Side-chain changes in a minibinder against a mycobacterial PolC-type DNA polymerase III

The site on this target, a PolC-type DNA polymerase III from Mycobacteriaceae, posed a problem of mixed chemistry. Arginines and lysines shared the surface with a glutamate, several amides and scattered nonpolar side chains. A binder had to cover the nonpolar patches while compensating the polar groups for the water it displaced. All structures and binding outcomes described here came from computation, and none was measured.

Target sequence: MNFTTIDFETANPNYASVCAIGWTTVRDGRIEQQGSWLCRPPAGHRQFNSRNVQIHGISAATVAAEPTFEDRIPDLLALLSNGLPVIAHNAKFDMNVLRQALAACSRSHDVATHYCTMEWSRILLPELPKHRLPNVCEHYDIKLDNHHEAGSDALAAAKIALCLAETAEAATIAELDATATRRRYRRYG

Starting binder, 66 residues: VEFTERDIEDNPEFFVLYFLDEMEKKGVSDEDIVSEFIEELKFRGVSDEELIEELIEELEEFLSRQ

Here is the predicted structure of the unmutated complex.
Amino acid sequence: MNFTTIDFETANPNYASVCAIGWTTVRDGRIEQQGSWLCRPPAGHRQFNSRNVQIHGISAATVAAEPTFEDRIPDLLALLSNGLPVIAHNAKFDMNVLRQALAACSRSHDVATHYCTMEWSRILLPELPKHRLPNVCEHYDIKLDNHHEAGSDALAAAKIALCLAETAEAATIAELDATATRRRYRRYG
Amino acid sequence: VEFTERDIEDNPEFFVLYFLDEMEKKGVSDEDIVSEFIEELKFRGVSDEELIEELIEELEEFLSRQ
């Protein structure tokens, strides 16, 4: 199992307003590195909504001395280009955030291969009523003490992917996705 | 911003944040927010009763925090 998970936090309800980036790299089924970057959101998207702050604890004051998202782009793109498939829990959200945050900086990046642990969980764990990050963590007894912290959420998504691979009896991310794809089609045609 | 019922179901917290930000911009009072929210869900074609109940609970939790 070789993959990278990512998670974004936003300063306000605009997808471009990234204020935190979390990641975990997994190689040979083991967590290799994990961490997070705080940033000031892209230019034009730097307002902090009090309700977003209540969720993740990141305010304008929190990031006042941090690099901008623009300054973080080289490290982010290096991470996304490390040759590993990119995974997120609710990847549609995170890919929208990535696309719009980069576009706000006149940049783009094509993540050729990405997957969603929420979609895999929905297919492989159909008995669960909900498949959000806390629900799947509870199912697998994964401790999620700091939900809404980008590094912690990306780490939790990595642990979920490893557990889903075990549930699917898959040795690789490609096999996990192929197994989930086959079960989806058998169920719905 | 386009939100399908599935988008809302997958990330209800983000949708509620978006809605509350829009209501604040329009100057809608807290008294009217719940009725406006129900109308917004109808407008967007959200019909799953369990999802609607969850969304109202999320909304009310944000409103109670002030």

The starting design met the target with three helices. On helix 1, binder D7 and D10 formed salt bridges with target K92 and R122. Helix 2 laid F14 against target P13, Y15 and F93, and L17 against target R51 and I55. From helix 4, E54 paired with target K130 and R132, while F62 rested on target R51 and I55. Each round mutated the parent, meaning the best design up to that point, and was judged against it.

Round 1 changed R to K at position 6, which was predicted to weaken binding greatly. In the parent, this helix 1 arginine sat near the like charge of target R122. With lysine, the model could no longer place the binder reliably. Both side chains are positive, and the parent's contacts did not explain so large a loss.

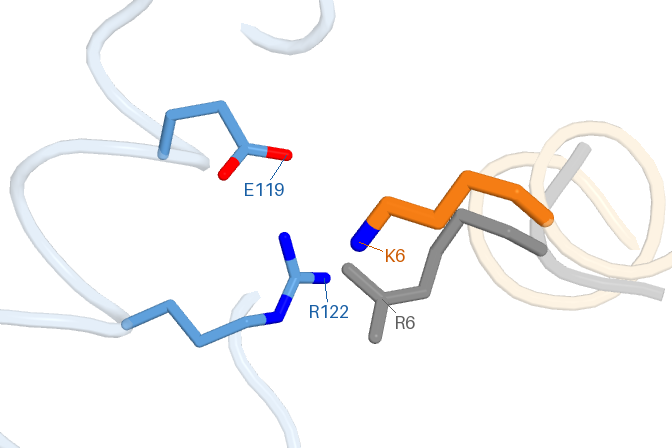
R to K at position 6, laid onto the parent's pose near target E119 and R122, with the old side chain in gray, the new one in orange and target residues in blue. Here and below, any dashes link polar atoms that lie close in one sampled model; the text goes by what most predictions agree on, which may be fewer bonds.

In round 2, D to N at position 21 gave what was expected to be a weaker binder. The aspartate, on helix 2, had touched target P13 and formed a hydrogen bond with target N49. Asparagine kept only the P13 contact, although binder D7 settled closer against target K92. The amide apparently gave up the link to N49 without adding any surface to make up for it.

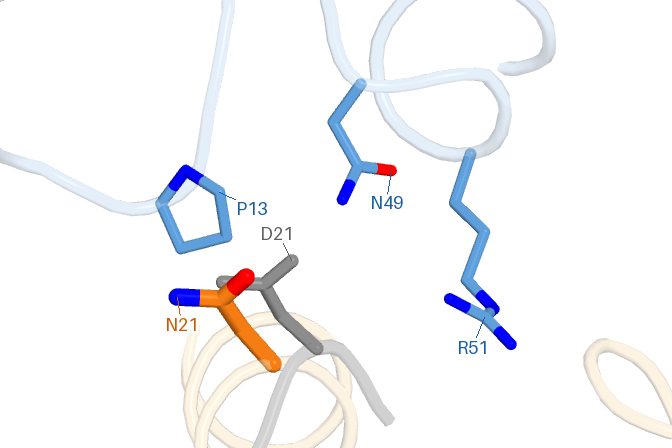
D to N at position 21, with target P13, N49 and R51.

Round 3 tested D to A at position 10, and the variant was far less likely to bind, by the model. Binder D10 had lain against target M118 and paired with R122, despite the nearby negative charge of target E119. No dependable complex emerged with alanine. A methyl group cannot bond to an arginine, so the loss of a polar partner for R122 was a plausible cause.

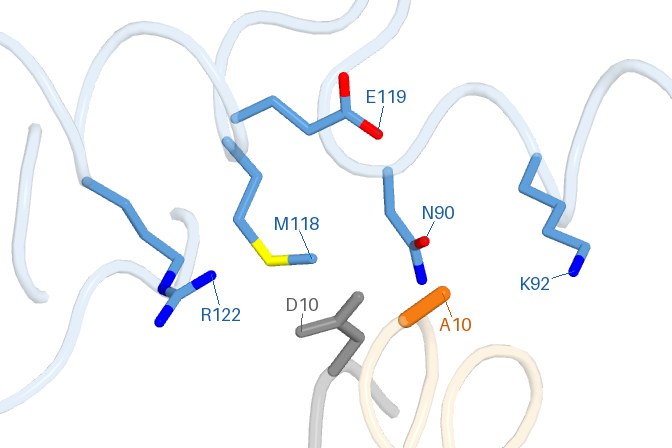
D to A at position 10, with target M118, E119 and R122 among the residues drawn.

Round 4 replaced Q with D at position 66, a mutation predicted to strengthen binding. The glutamine at the binder's C-terminus had made no lasting contact, whereas aspartate formed a salt bridge with target R51. That arginine already paired with binder E24, and its broad guanidinium group seemed able to use another acidic partner. This variant became the parent.

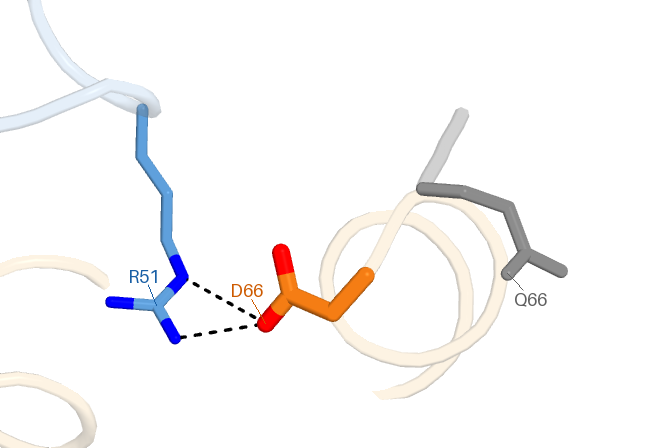
Q to D at position 66, with target R51.

In round 5, D to V at position 10 was predicted to weaken binding sharply. The aspartate's contacts with target M118 and R122 gave way to an uncertain binding arrangement. Valine offers more nonpolar surface to a methionine than alanine does, but it likewise has nothing to offer R122. Its branched side chain is also a poor fit for helices, which may have added to the cost.

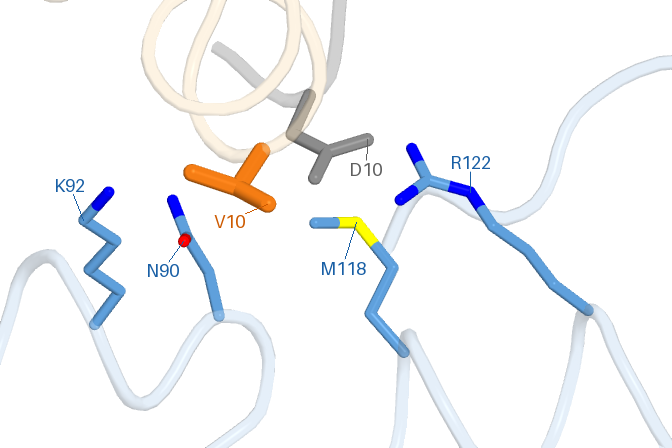
D to V at position 10, with target N90, K92, M118 and R122.

Round 6 introduced D to W at position 21, and the result was expected to be a stronger binder. In this parent, the aspartate rested only on target P13. Tryptophan spread across target N12, P13, Q47 and N49, and binder Y18 also came into contact with P13. A flat indole ring can stack on proline and lie along amide side chains, so broader coverage of these loops probably accounted for the gain. Unlike asparagine in round 2, it reached N49. The tryptophan was carried forward.

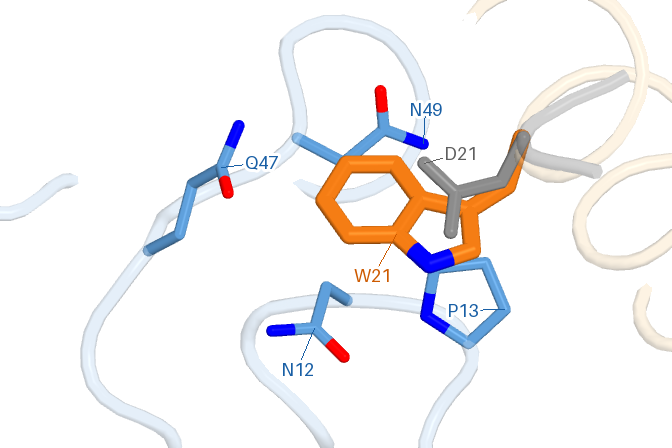
D to W at position 21, with target N12, P13, Q47 and N49.

Round 7 combined W to Q at position 21 with E to R at position 54. By the model, this pair made the design much less likely to bind, and its position on the target was unresolved. Glutamine removed the ring that had covered target N12, P13, Q47 and N49. Arginine put a positive charge where binder E54 had paired with target K130 and R132. Either change could have been damaging, and their effects could not be separated.

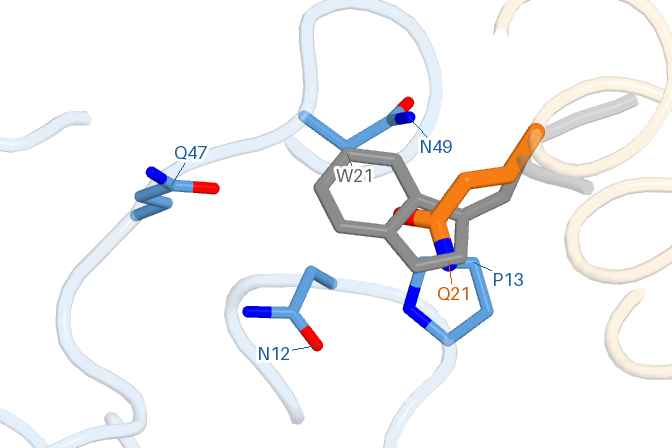
W to Q at position 21, with target N12, P13, Q47 and N49.

Round 8 made V to Q at position 1 and R to K at position 65, which left predicted binding about the same. At the binder's N-terminus, glutamine leaned on target Y15 as valine had. On helix 4, lysine took over the arginine's contact with target Q54. Both contacts seemed to tolerate these replacements, and the parent was retained.

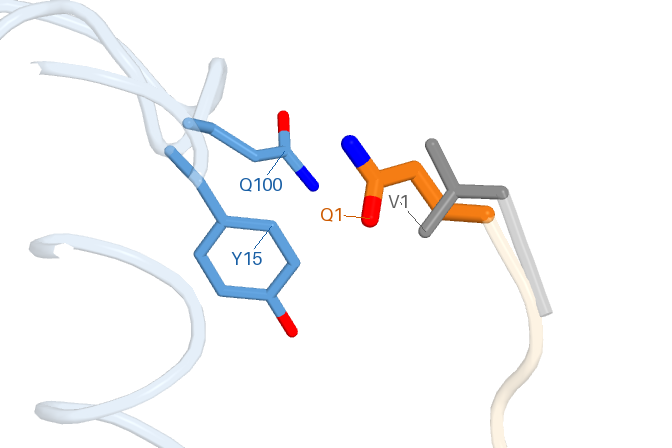
V to Q at position 1, with target Y15 and Q100.

In round 9, N to Q at position 11 produced a design expected to bind about as well as the parent. The asparagine, in the loop between helices 1 and 2, had only grazed target N90 and F93. The longer glutamine formed a hydrogen bond with N90 and lay against F93, and binder R65 gained a hydrogen bond to target Q54. New polar contacts may do little more than repay the cost of shedding water and fixing a flexible side chain. The mutation was not kept.

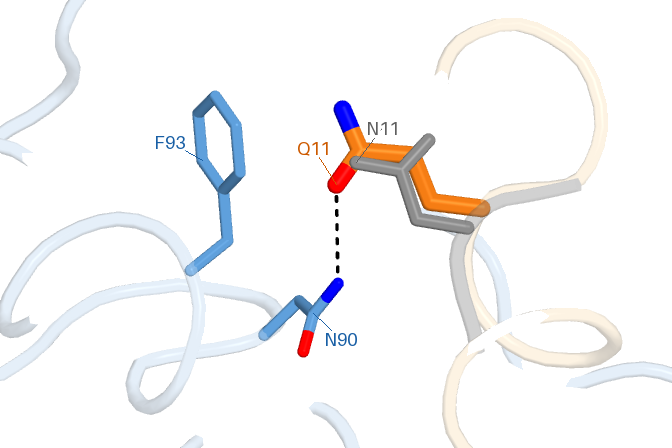
N to Q at position 11, with target N90 and F93.

Round 10 changed F to L at position 14 and L to R at position 17, together predicted to weaken binding severely. Binder F14 had covered target P13, Y15 and F93, and L17 had covered target R51 and I55. The variant found no credible fit to the site. It had lost an aromatic ring from a cluster of rings and acquired a positive charge beside R51, but the share due to each was unknown.

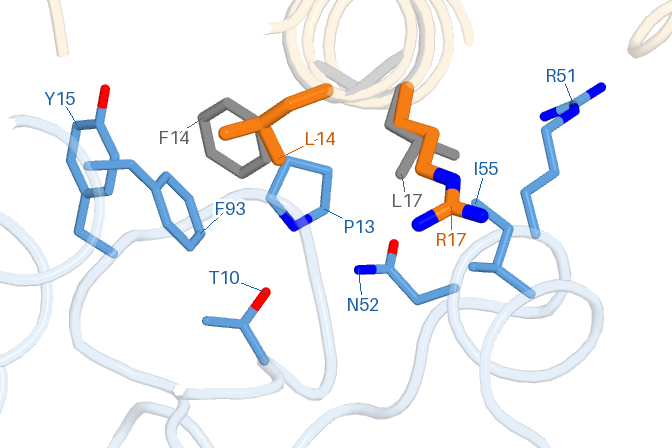
F to L at position 14 and L to R at position 17, laid onto the parent's pose, with target P13, Y15, R51, I55 and F93 among the residues drawn.

With D to H at position 7 in round 11, the design was less likely to bind, by the model. Binder D7 had both lain along target K92 and formed a salt bridge with it, while histidine merely brushed the lysine. Histidine is mostly uncharged at neutral pH, so the result suggested that charge pairing mattered at this part of helix 1.

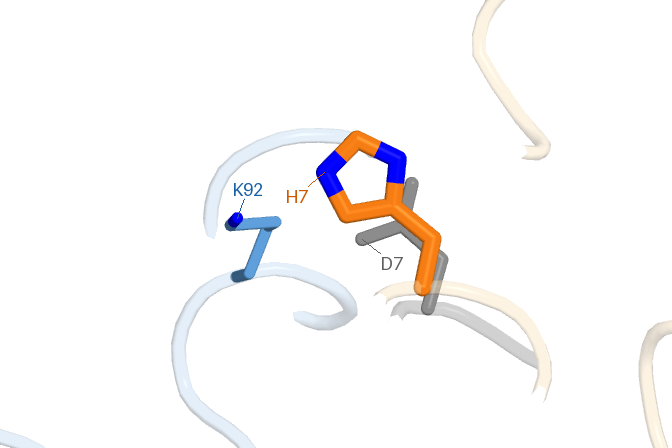
D to H at position 7, with target K92.

Round 12 paired E to D at position 9 with D to K at position 30, and the combination was predicted to strengthen binding. Binder E9, on helix 1, had held target R132 through a backbone hydrogen bond. Aspartate preserved that bond and added salt bridges to target K130 and R132, as though the shorter side chain placed its carboxylate better. Position 30, on helix 3, made no persistent contact before or after. The new bridges offered the more direct explanation, but neither mutation was tested alone. Both passed into the new parent.

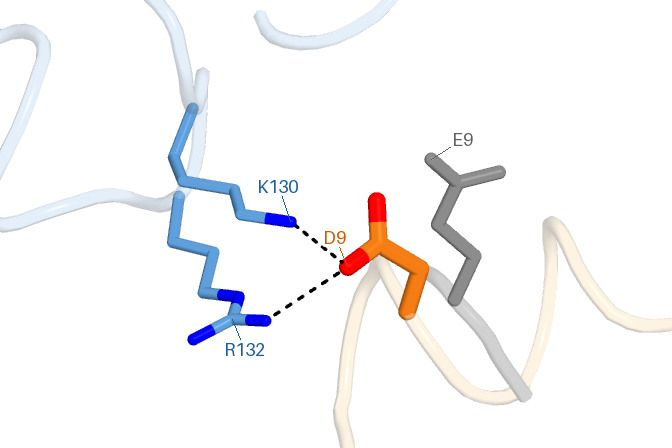
E to D at position 9, with target K130 and R132.

In round 13, D to P at position 10 and P to D at position 12 yielded what was expected to be a far weaker binder. The parent's D10 had engaged target M118 and R122, and its P12, on helix 2, had rested against target R132. The variant could not be positioned with any certainty. Proline offers R122 no polar side chain and can distort a helix, consistent with the earlier losses at position 10, though the change at position 12 may also have contributed.

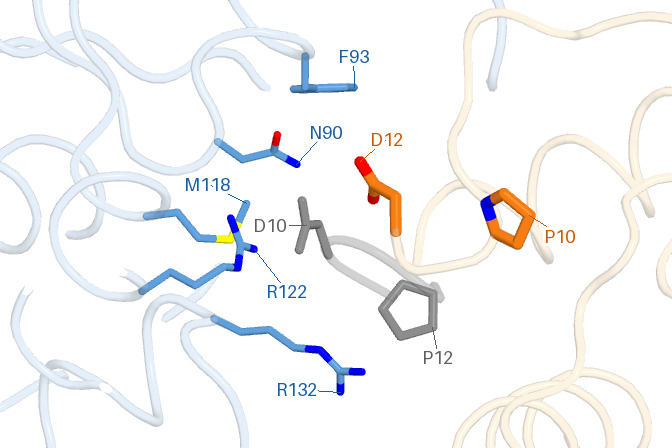
D to P at position 10 and P to D at position 12, laid onto the parent's pose, with target M118, R122 and R132 among the residues drawn.

Round 14 tested R to K at position 65 alone, with no appreciable change in predicted binding. Lysine lay against target Q54 just as arginine had, so a long side chain appeared sufficient without the guanidinium group. The same substitution had been very costly at position 6, showing how much a conservative mutation depends on its setting. The parent stayed in place.

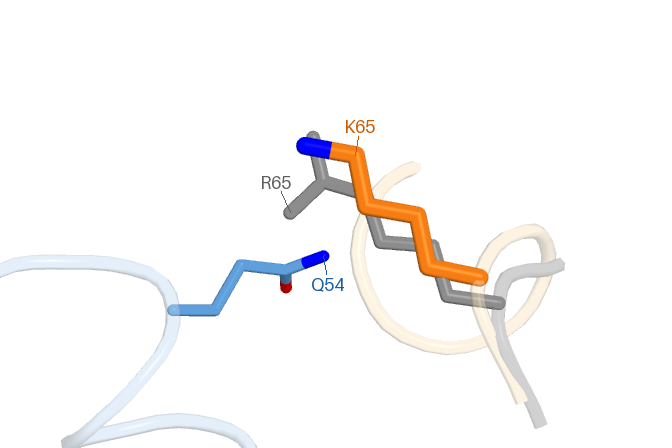
R to K at position 65, with target Q54.

Round 15 brought together F to G at position 3 and R to V at position 65, and was predicted to weaken binding. Glycine lost the faint contact that binder F3, near the N-terminus, had made with target Y15, and the short valine scarcely reached target Q54. Elsewhere, binder D9 moved against target K130 and binder F62 against Q54, while binder D7 lay less closely along target K92. Reduced side-chain coverage may have outweighed the new contacts, but neither mutation could be singled out.

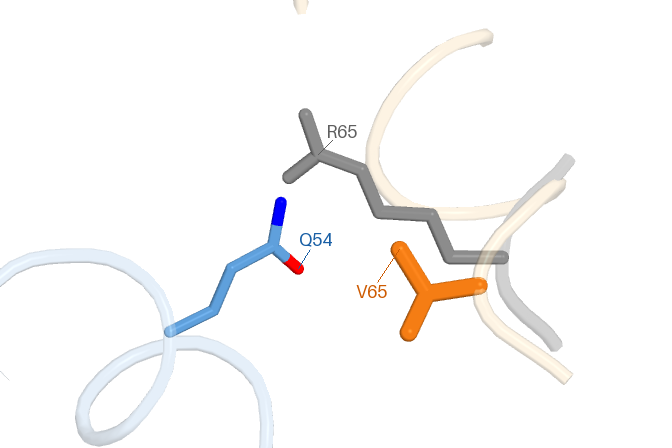
R to V at position 65, with target Q54.

In round 16, F to S at position 14 made the design less likely to bind, by the model. Where the phenyl ring on helix 2 had covered target P13, Y15 and F93, serine retained only a marginal contact with F93. This single mutation supported the inference that the patch needed a large nonpolar partner, which a small hydroxyl side chain could not provide.

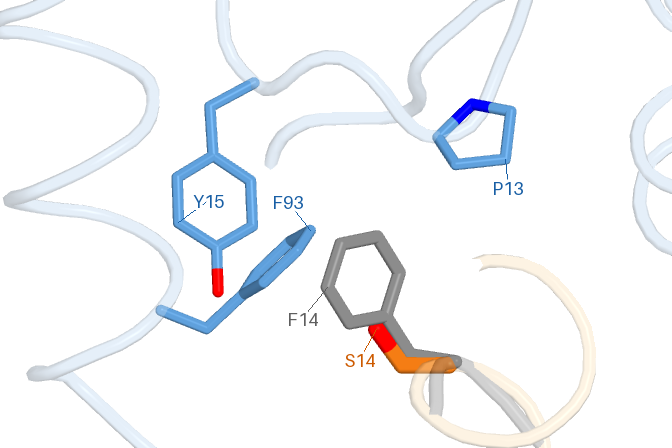
F to S at position 14, with target P13, Y15 and F93.

Round 17 changed V to W at position 1, giving a design expected to be a weaker binder. Valine had made only light contact with target Y15 in this parent, and tryptophan lay more fully against it. Binder D10 also ceased to sit near the like charge of target E119. Both changes looked favorable, so the contacts did not account for the outcome.

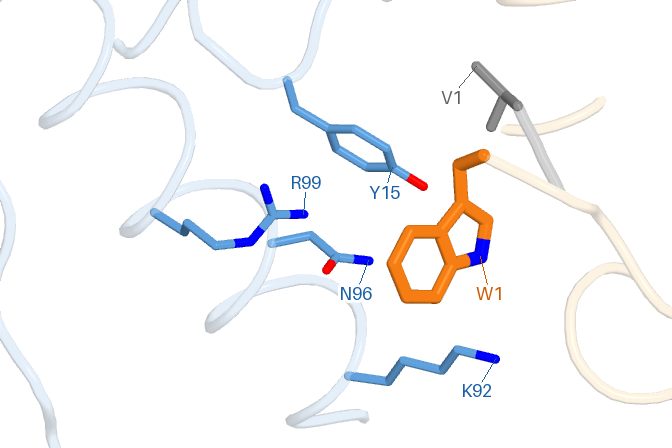
V to W at position 1, with target Y15, K92, N96 and R99.

Round 18 combined D to N at position 10 with R to K at position 65, and predicted binding was essentially unchanged. Asparagine kept the contact with target M118, replaced the salt bridge to target R122 with a hydrogen bond, and removed the like charge near target E119. Lysine again rested on target Q54. Because that lysine had made little difference alone, position 10 appeared to need a polar partner for R122 but not necessarily a charge. Neither mutation was adopted.

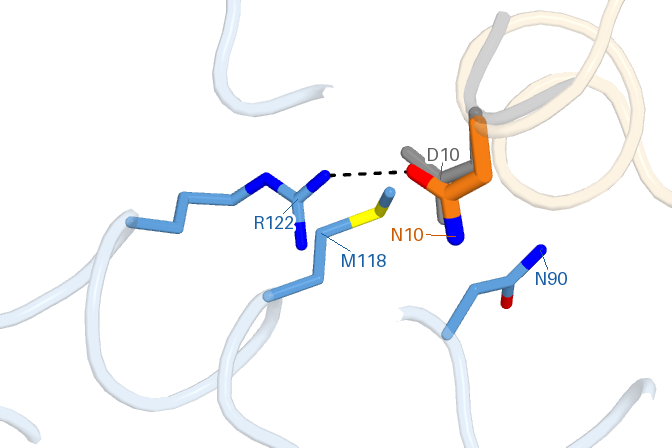
D to N at position 10, with target N90, M118 and R122.

The best design overall was the one from round 12. It carried Q to D at position 66, D to W at position 21, E to D at position 9 and D to K at position 30. It was expected to be a much stronger binder than the starting design, and its interface was modelled with confidence.

Final binder: VEFTERDIDDNPEFFVLYFLWEMEKKGVSKEDIVSEFIEELKFRGVSDEELIEELIEELEEFLSRD

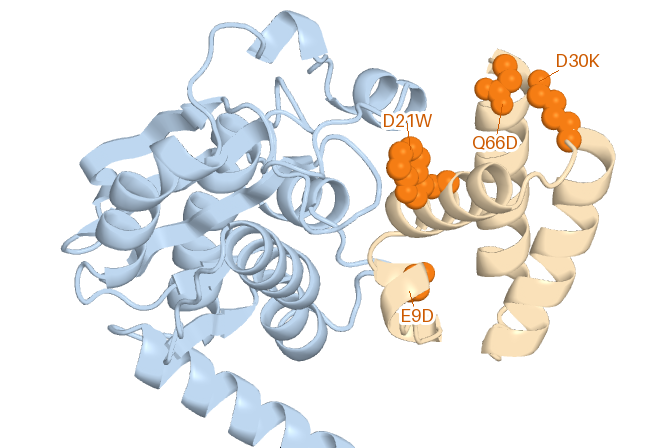
The whole final complex, with the target in pale blue, the binder in pale orange and the side chains that differ from the start as orange spheres.

Overall, the predictions favored acidic binder residues facing the target's positive charges: D7 at K92, D66 at R51, and probably D9 at K130 and R132. Binder E24 and E54 completed this pattern, although neither was tested alone. Position 10 did best with aspartate or asparagine, each able to bond to target R122 while resting on M118. Aromatic rings were favored against the target's loops, with binder F14 on P13, Y15 and F93, and binder W21 across N12, P13, Q47 and N49. Binder L17 and F62 supplied nonpolar cover for target R51 and I55. Position 6 preferred arginine to lysine for reasons that remained unclear, whereas position 65 accepted either.

The predictions argued against nonpolar residues at binder position 10, histidine at 7, a small polar residue at 14, asparagine at 21 and tryptophan at 1. Arginine at position 17 or 54, facing the target's own positive charges, was also suspect, though each was tried only alongside another mutation.